Target, an LHH domain-containing protein from the Terrabacteria group: MGGRGTYALGKNVAQSYKTIDTICGVKVLEGIGDTKGLPVESHTSNAYIQLHADGKFKMYREYDADHYLIKEIAYHPEPKLAGNHLPILHIHEYNKDDFHNREPRLLTAAEYEKYKKFFKGL

Starting antibody Fv, numbered sequentially along each chain: VH: QITLKESGPTLVKPTQTLTLTCSFSGFSLSTSDIFVGWIRQPPGKALEWLALINYKDDNLHTTSLKTRLTISKDTSKNQVVLTMTNMDPVDTATYYCARTIASGGLIGLTIDIWGQGTTVTVSS VL: ELVLTQPPSVSAAPGQKVTISCSGSSSYKDLSFVSWYQQLPGTAPKLLIYDNNKRPSGIPDRFSGSKSGTSATLGITGLQTGDEADYYCGTVDNRKIEYVFGGGTELTVL

Structure prediction before any mutation:
């Protein structure tokens, strides 16, 4: 799995993921074997995208200069925000002082305009 | 031509339950981005959003009134029904039915077509 | 929670320009897409602007909208006496997923 411990155990992103596409300069990753989701940190790229099996946008992750995850945008139903059946575009922001701050919200208008280029199939 | 028309009682007593029906034509609740909902306006005061529903019964309510509000639909009749329990004189308002179009997974909500409104007075 | 604050009233002479502001709660860094509604005296509201700056069919281009951060602005040029109305901004609260209206602004054309 992604993270700093993964590199210390002799694994890296290339051993856990394969790049299957590039969208607007951002690599689209697919996990190898049992690897799920996107890396929790990145030393080689500042962002990654994951797609659902049908090819639609699923997740975008962004990492800071210290390689920690700082932002995640996802497309799926989120019961804490909206009704059970509506897939929604939502965002989690991670503070460097509190790595467990994951309260979701909708994107703002400015965020939607900035990131909509990555939202394949939406 | 798209129209929405509110119907229901114009006078209710405190503690009673209000039931309002919105009958609409010129469109149907056929996709997840089309909603019909309710907004109210007390006399001389600002608009207050209440609730909305789509064809799959996905619904949202204003947090302050969530325990008092129920919204439902009858797709075969092109109707949406608002029920509001425990009415109080402060609930005296004009109640509007309106169509709402969602975009970007609820990032945008546009209340594009409004009914004429029906005035409900809550008094003994 | 999101509160949208508008000036209670604005006024200007026929032919002039006005702007109406809509400011979101200071704890928010940005807003979702903003709409504006016109309510003429004794009538239901009407959609005037959506998606921050887009006009529905039938709305003249002297009505305009913009948004920057937590502030949105409705602009009206070439004021006419028929523009006397209440104007409301509205947007989705991106933290609670409910729709919020501003308090409304009464425009007087004198």

All structures and binding outcomes were computed with a model, and none was measured.

Step 1 made VH F35I in CDR-H1, where the phenylalanine had only grazed target L86. The variant came out about level with the parent in the prediction and was not kept. The isoleucine had no lasting contact with the target, so the ring had probably contributed little in this parent.

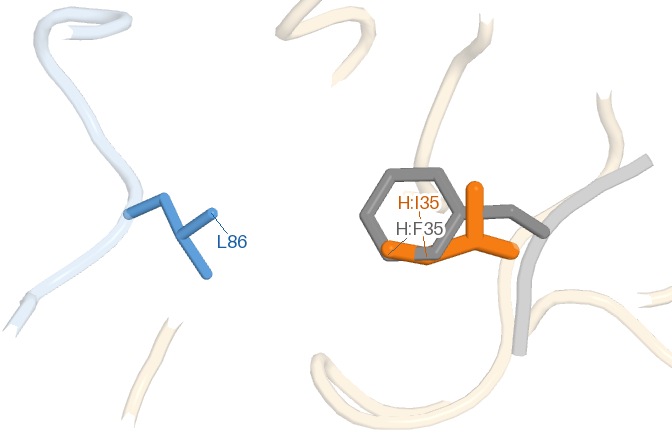
VH F35I beside target L86, with the old side chain in gray, the new one in orange and the target in blue. Only one of the repeated predictions is pictured each time, with dashes for its possible hydrogen bonds; the text follows the consensus of the predictions, so the two can differ.

Step 2 made VL V92I in CDR-L3, at a valine that just reached target L106. This one came out ahead in the prediction and became the parent. The isoleucine packed against target L106, its extra carbon probably closing a small hydrophobic gap.

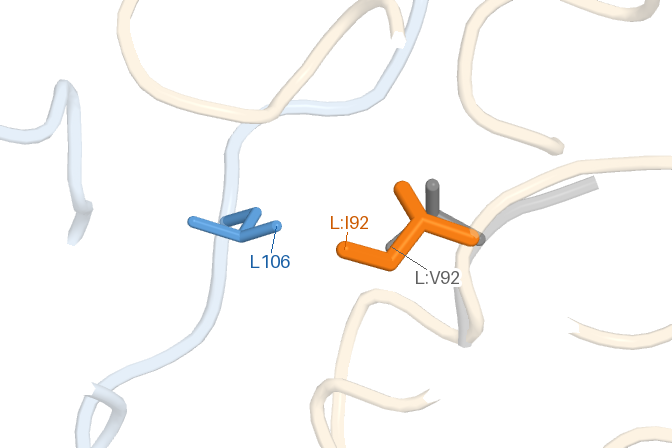
VL V92I beside target L106.

Step 3 combined VH G105D in CDR-H3 with VL D30S and L31I in CDR-L1. The glycine had brushed target P87, I88, L89 and L106. The aspartate had hydrogen-bonded to target T108 and the A110 backbone, and the leucine had shared a backbone hydrogen bond with target A109. The prediction put the variant far behind, with no reliable binding geometry. A charge beside hydrophobic residues and the loss of the aspartate's bonds were both plausible causes.

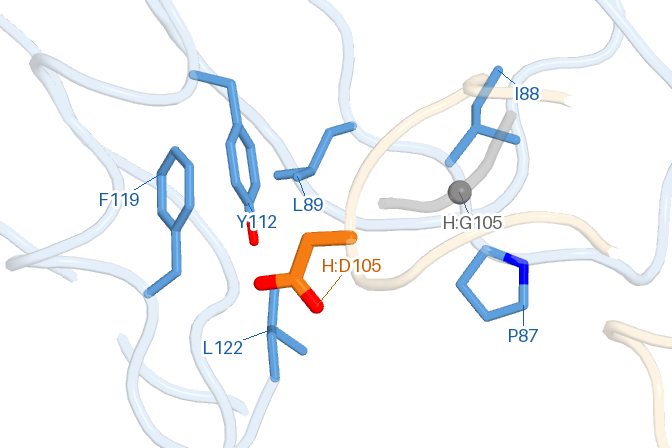
VH G105D laid onto the parent's pose, with target P87, I88, L89, Y112, F119 and L122.

Step 4 paired VH K56L in CDR-H2 with VL D30S. The lysine had rested on target H85 and bonded to it through its own backbone, while the aspartate had held target T108 and A110. The pair came out behind in the prediction. Leucine preserved both H85 contacts, whereas serine lay against T108 without either hydrogen bond, making the shorter VL side chain the likelier cost.

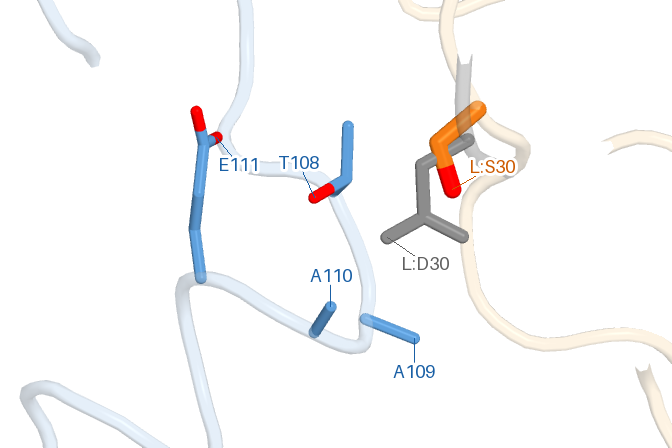
VL D30S with target T108, A109, A110 and E111.

Step 5 made VH G105Y and I107T, both in CDR-H3. The glycine had lightly touched target P87 to L89 and L106, and the isoleucine had packed against target L89, L107 and Y112. The prediction was roughly a tie, and the parent stayed. Tyrosine reached target Y75, L89 and L122, while threonine kept L107 and Y112 but lost L89. A gain and a loss in packing may have cancelled.

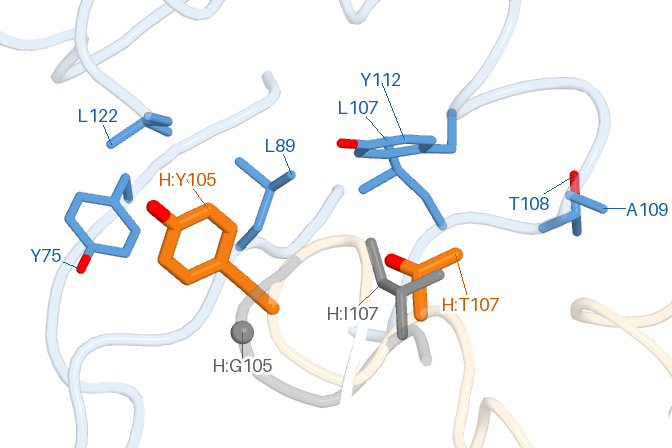
VH I107T and G105Y with target Y75, L89, L107, Y112 and L122.

Step 6 combined VH F35I, VH L106Y in CDR-H3 and VL N94S in CDR-L3. The phenylalanine had grazed target L86, and the leucine had sat against target L86, I88 and L106. The asparagine had met target L106 through packing and a backbone hydrogen bond. In the prediction, the variant fell behind. Serine kept both contacts and VH I35 made no steady one, but tyrosine lost target L106, and neighboring VH I107 shifted from target L89 to L106. With F35I neutral alone, the bulky tyrosine seemed the likeliest cause.

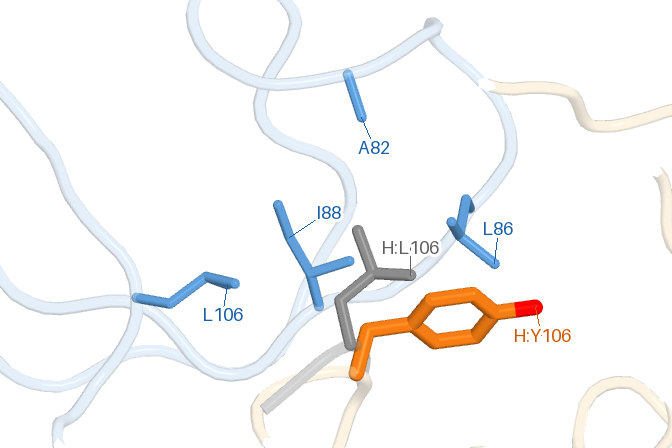
VH L106Y with target A82, L86, I88 and L106.

Step 7 joined VH L106F with VL F33V and N94S. The leucine and asparagine had the contacts just described, and VL F33 in CDR-L1 had covered target A109 and Y112. The set came out far behind in the prediction, and the Fv could not be placed with confidence. Crowding one hydrophobic patch while taking a ring off the target helix may have been too much, though no mutation was isolated.

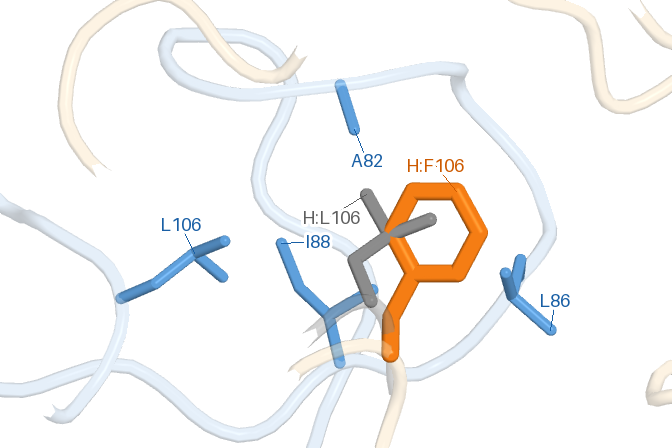
VH L106F with target A82, L86, I88 and L106.

Step 8 made VH N59K in CDR-H2 and VH G104S in CDR-H3. The asparagine had no consistent target contact, and the glycine had skimmed target L89. The prediction placed the pair ahead, and both were carried forward. Serine packed against target Y112, and adjacent VH G105 gained a backbone hydrogen bond with target L89, while lysine found no steady partner. A better-seated CDR-H3 was a plausible reason, but the two mutations were not separated.

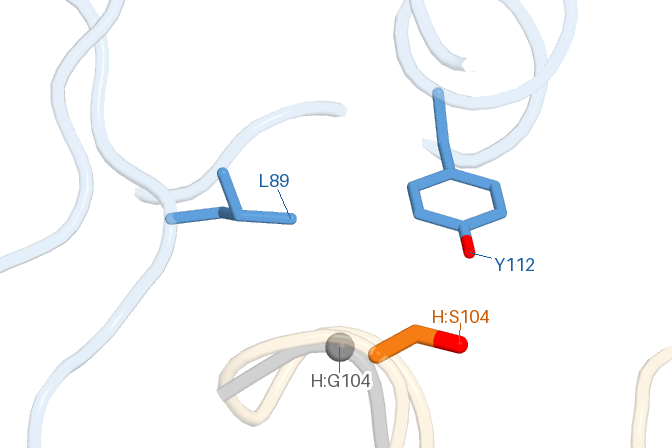
VH G104S with target L89 and Y112.

Step 9 combined VH D58E, VH G105D and VL N94H. The aspartate, in CDR-H2, had packed against target H85 and L86, bonding to both backbones and to the histidine side chain. The glycine and asparagine had made backbone bonds with target L89 and L106, respectively. The variant landed far behind in the prediction and gave no trustworthy complex. As in step 3, a carboxylate near target L89 was suspect, although either other mutation could have disturbed hydrogen bonds.

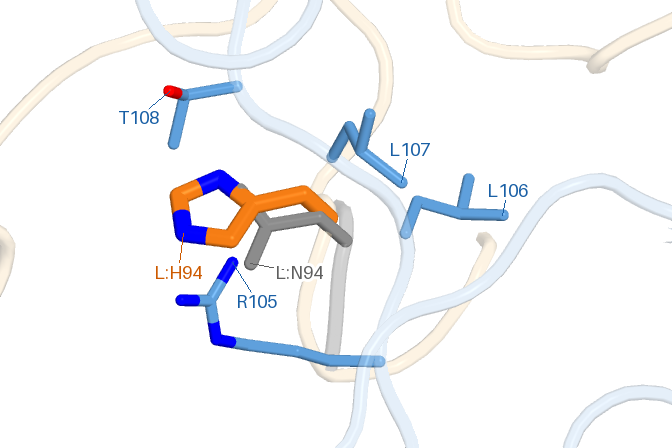
VL N94H with target R105, L106, L107 and T108.

Step 10 made VH D58T and VL D30V, replacing the aspartates bonded to target H85 and L86 and to target T108 and A110, respectively. These came out far behind the parent in the prediction. No dependable pose emerged, but the short, branched replacements probably could not reproduce the carboxylates' hydrogen bonds.

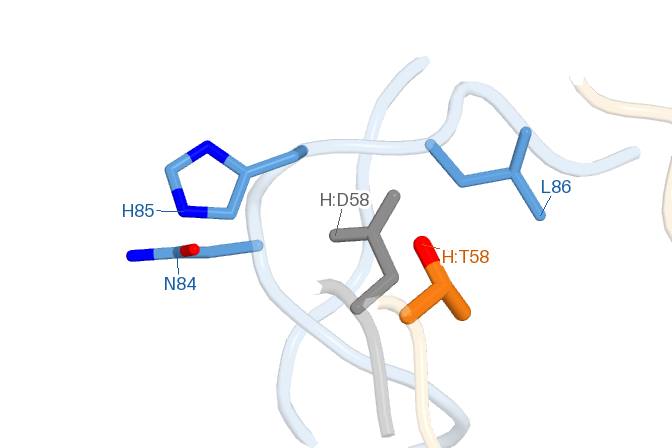
VH D58T with target N84, H85 and L86.

Step 11 paired VH D58S with VL R95Q in CDR-L3. The aspartate had held target H85 and L86, and the arginine had only brushed target L81 and R105. The prediction left this variant behind. Glutamine made the same faint contacts, whereas serine retained only packing against target L86, which pointed to the lost hydrogen bonds as the cost.

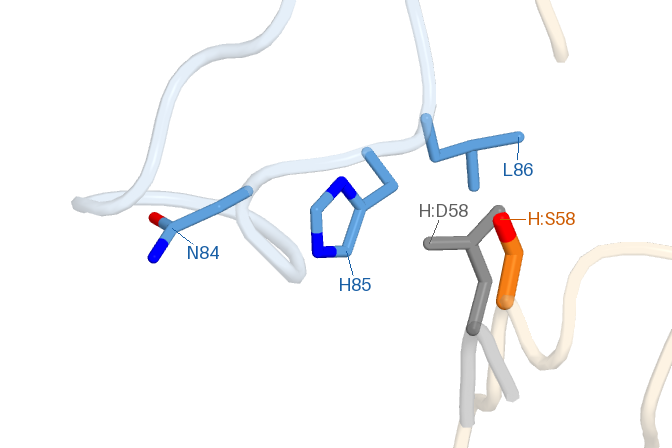
VH D58S with target N84, H85 and L86.

Step 12 combined VH S104W and I107V with VL N52T in CDR-L2. The serine had touched target Y112, the isoleucine had packed against target L89, L107 and Y112, and the asparagine had grazed target A109. The trio came out ahead in the prediction and became the parent. Tryptophan both packed against Y112 and hydrogen-bonded to it, valine kept L89 and L107, and threonine had no stable contact. VL S32 also gained a bond to the target L107 backbone. The smaller valine may have made room for the indole at Y112, though credit could not be divided.

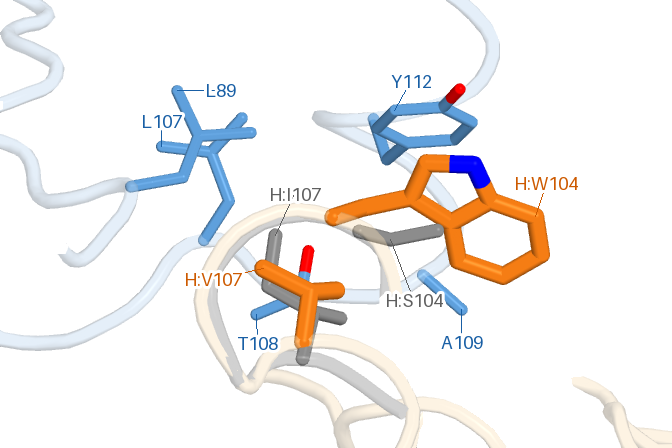
VH I107V and S104W with target L89, L107, T108, A109 and Y112.

Step 13 made VH S32K, L106I and V107A. The serine, in CDR-H1, had just reached target L86. The leucine had packed against target L86, I88 and L106, and the valine against target L89 and L107. In the prediction, the result trailed far behind. Lysine and alanine made only glancing contacts, and isoleucine lost L86. Hydrogen bonds also disappeared between VH D58 and target H85, VH W104 and target Y112, and VH G105 and target L89. Thinner hydrophobic packing had probably loosened CDR-H3 and its surroundings.

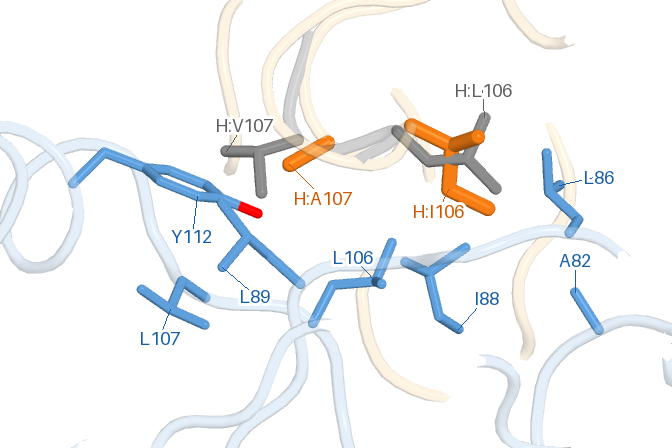
VH L106I and V107A with target L86, I88, L89, L106, L107 and Y112.

Step 14 paired VH K56V with VH W104I. In this parent the lysine had only skimmed target H85, while the tryptophan had packed and bonded with target Y112. The pair came out behind in the prediction. Valine settled against H85 and isoleucine still touched Y112, but the hydrogen bond was gone, as was packing that VH F35 had by then made with target L86. An aliphatic side chain cannot replace the indole's hydrogen bond, which likely contributed.

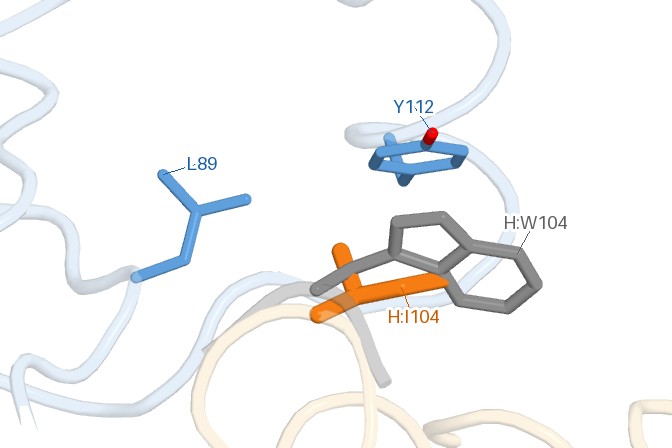
VH W104I with target L89 and Y112.

Step 15 made VH D58I and G105F. The aspartate had bonded to the backbone of target H85 and L86, and the glycine to that of target L89. The prediction set the variant far behind. Isoleucine touched only L86, and phenylalanine reached target Y75, L89 and L122 without the backbone bond. VH W104 lost its bond to target Y112, and VH F35 and L106 came off target L86. A similar ring had been tolerated in step 5, so the cause may have been the missing aspartate, or a loop that now had a backbone bond to lose.

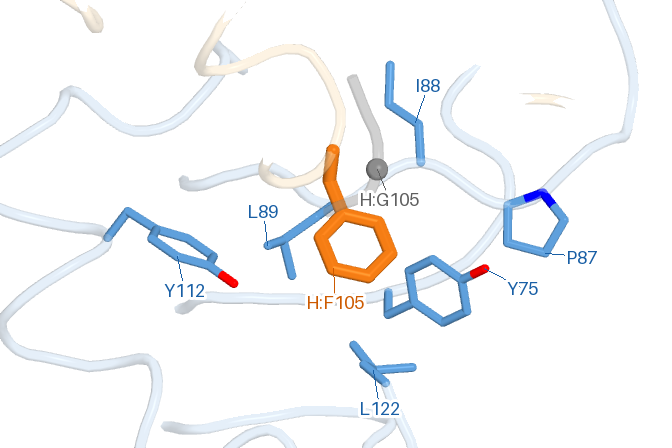
VH G105F with target Y75, P87, I88, L89, Y112 and L122.

The best design of the series came from step 12 and carried VH N59K, G104W and I107V with VL N52T and V92I. It came out far ahead of the start in the prediction, with a confidently modelled interface.

Final design: VH: QITLKESGPTLVKPTQTLTLTCSFSGFSLSTSDIFVGWIRQPPGKALEWLALINYKDDKLHTTSLKTRLTISKDTSKNQVVLTMTNMDPVDTATYYCARTIASWGLVGLTIDIWGQGTTVTVSS VL: ELVLTQPPSVSAAPGQKVTISCSGSSSYKDLSFVSWYQQLPGTAPKLLIYDTNKRPSGIPDRFSGSKSGTSATLGITGLQTGDEADYYCGTIDNRKIEYVFGGGTELTVL

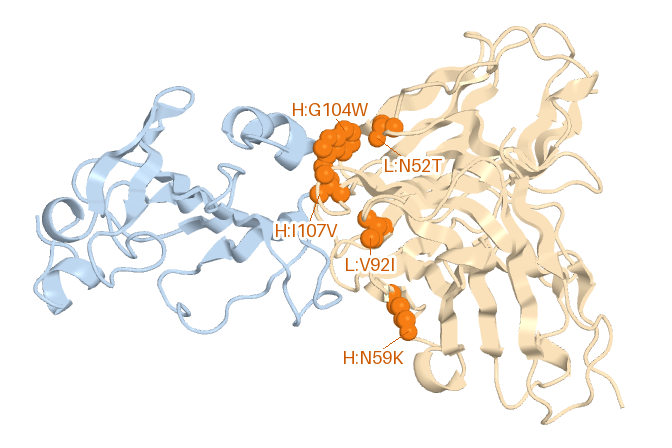
The final complex, with the target in pale blue, the binder in pale orange and side chains that differ from the start as orange spheres.

The predictions favored hydrophobic packing framed by hydrogen bonds. Medium aliphatic side chains suited the center: VH L106 against target L86, I88 and L106, VH V107 against target L89 and L107, and VL I92 and I97 against target L106. Aromatics at VH 104 and VL 33 covered target Y112, with tryptophan adding a hydrogen bond. Aspartates were preferred at VH 58, for the target H85 and L86 backbone, and at VL 30, for target T108. VH G105, VL L31 and VL N94 supplied backbone bonds. The changes to avoid, all judged from combined mutations, were replacing either aspartate, putting aspartate at VH 105, fitting a ring at VH 106, trimming VH 107 to alanine, and exchanging either aromatic at target Y112 for an aliphatic side chain.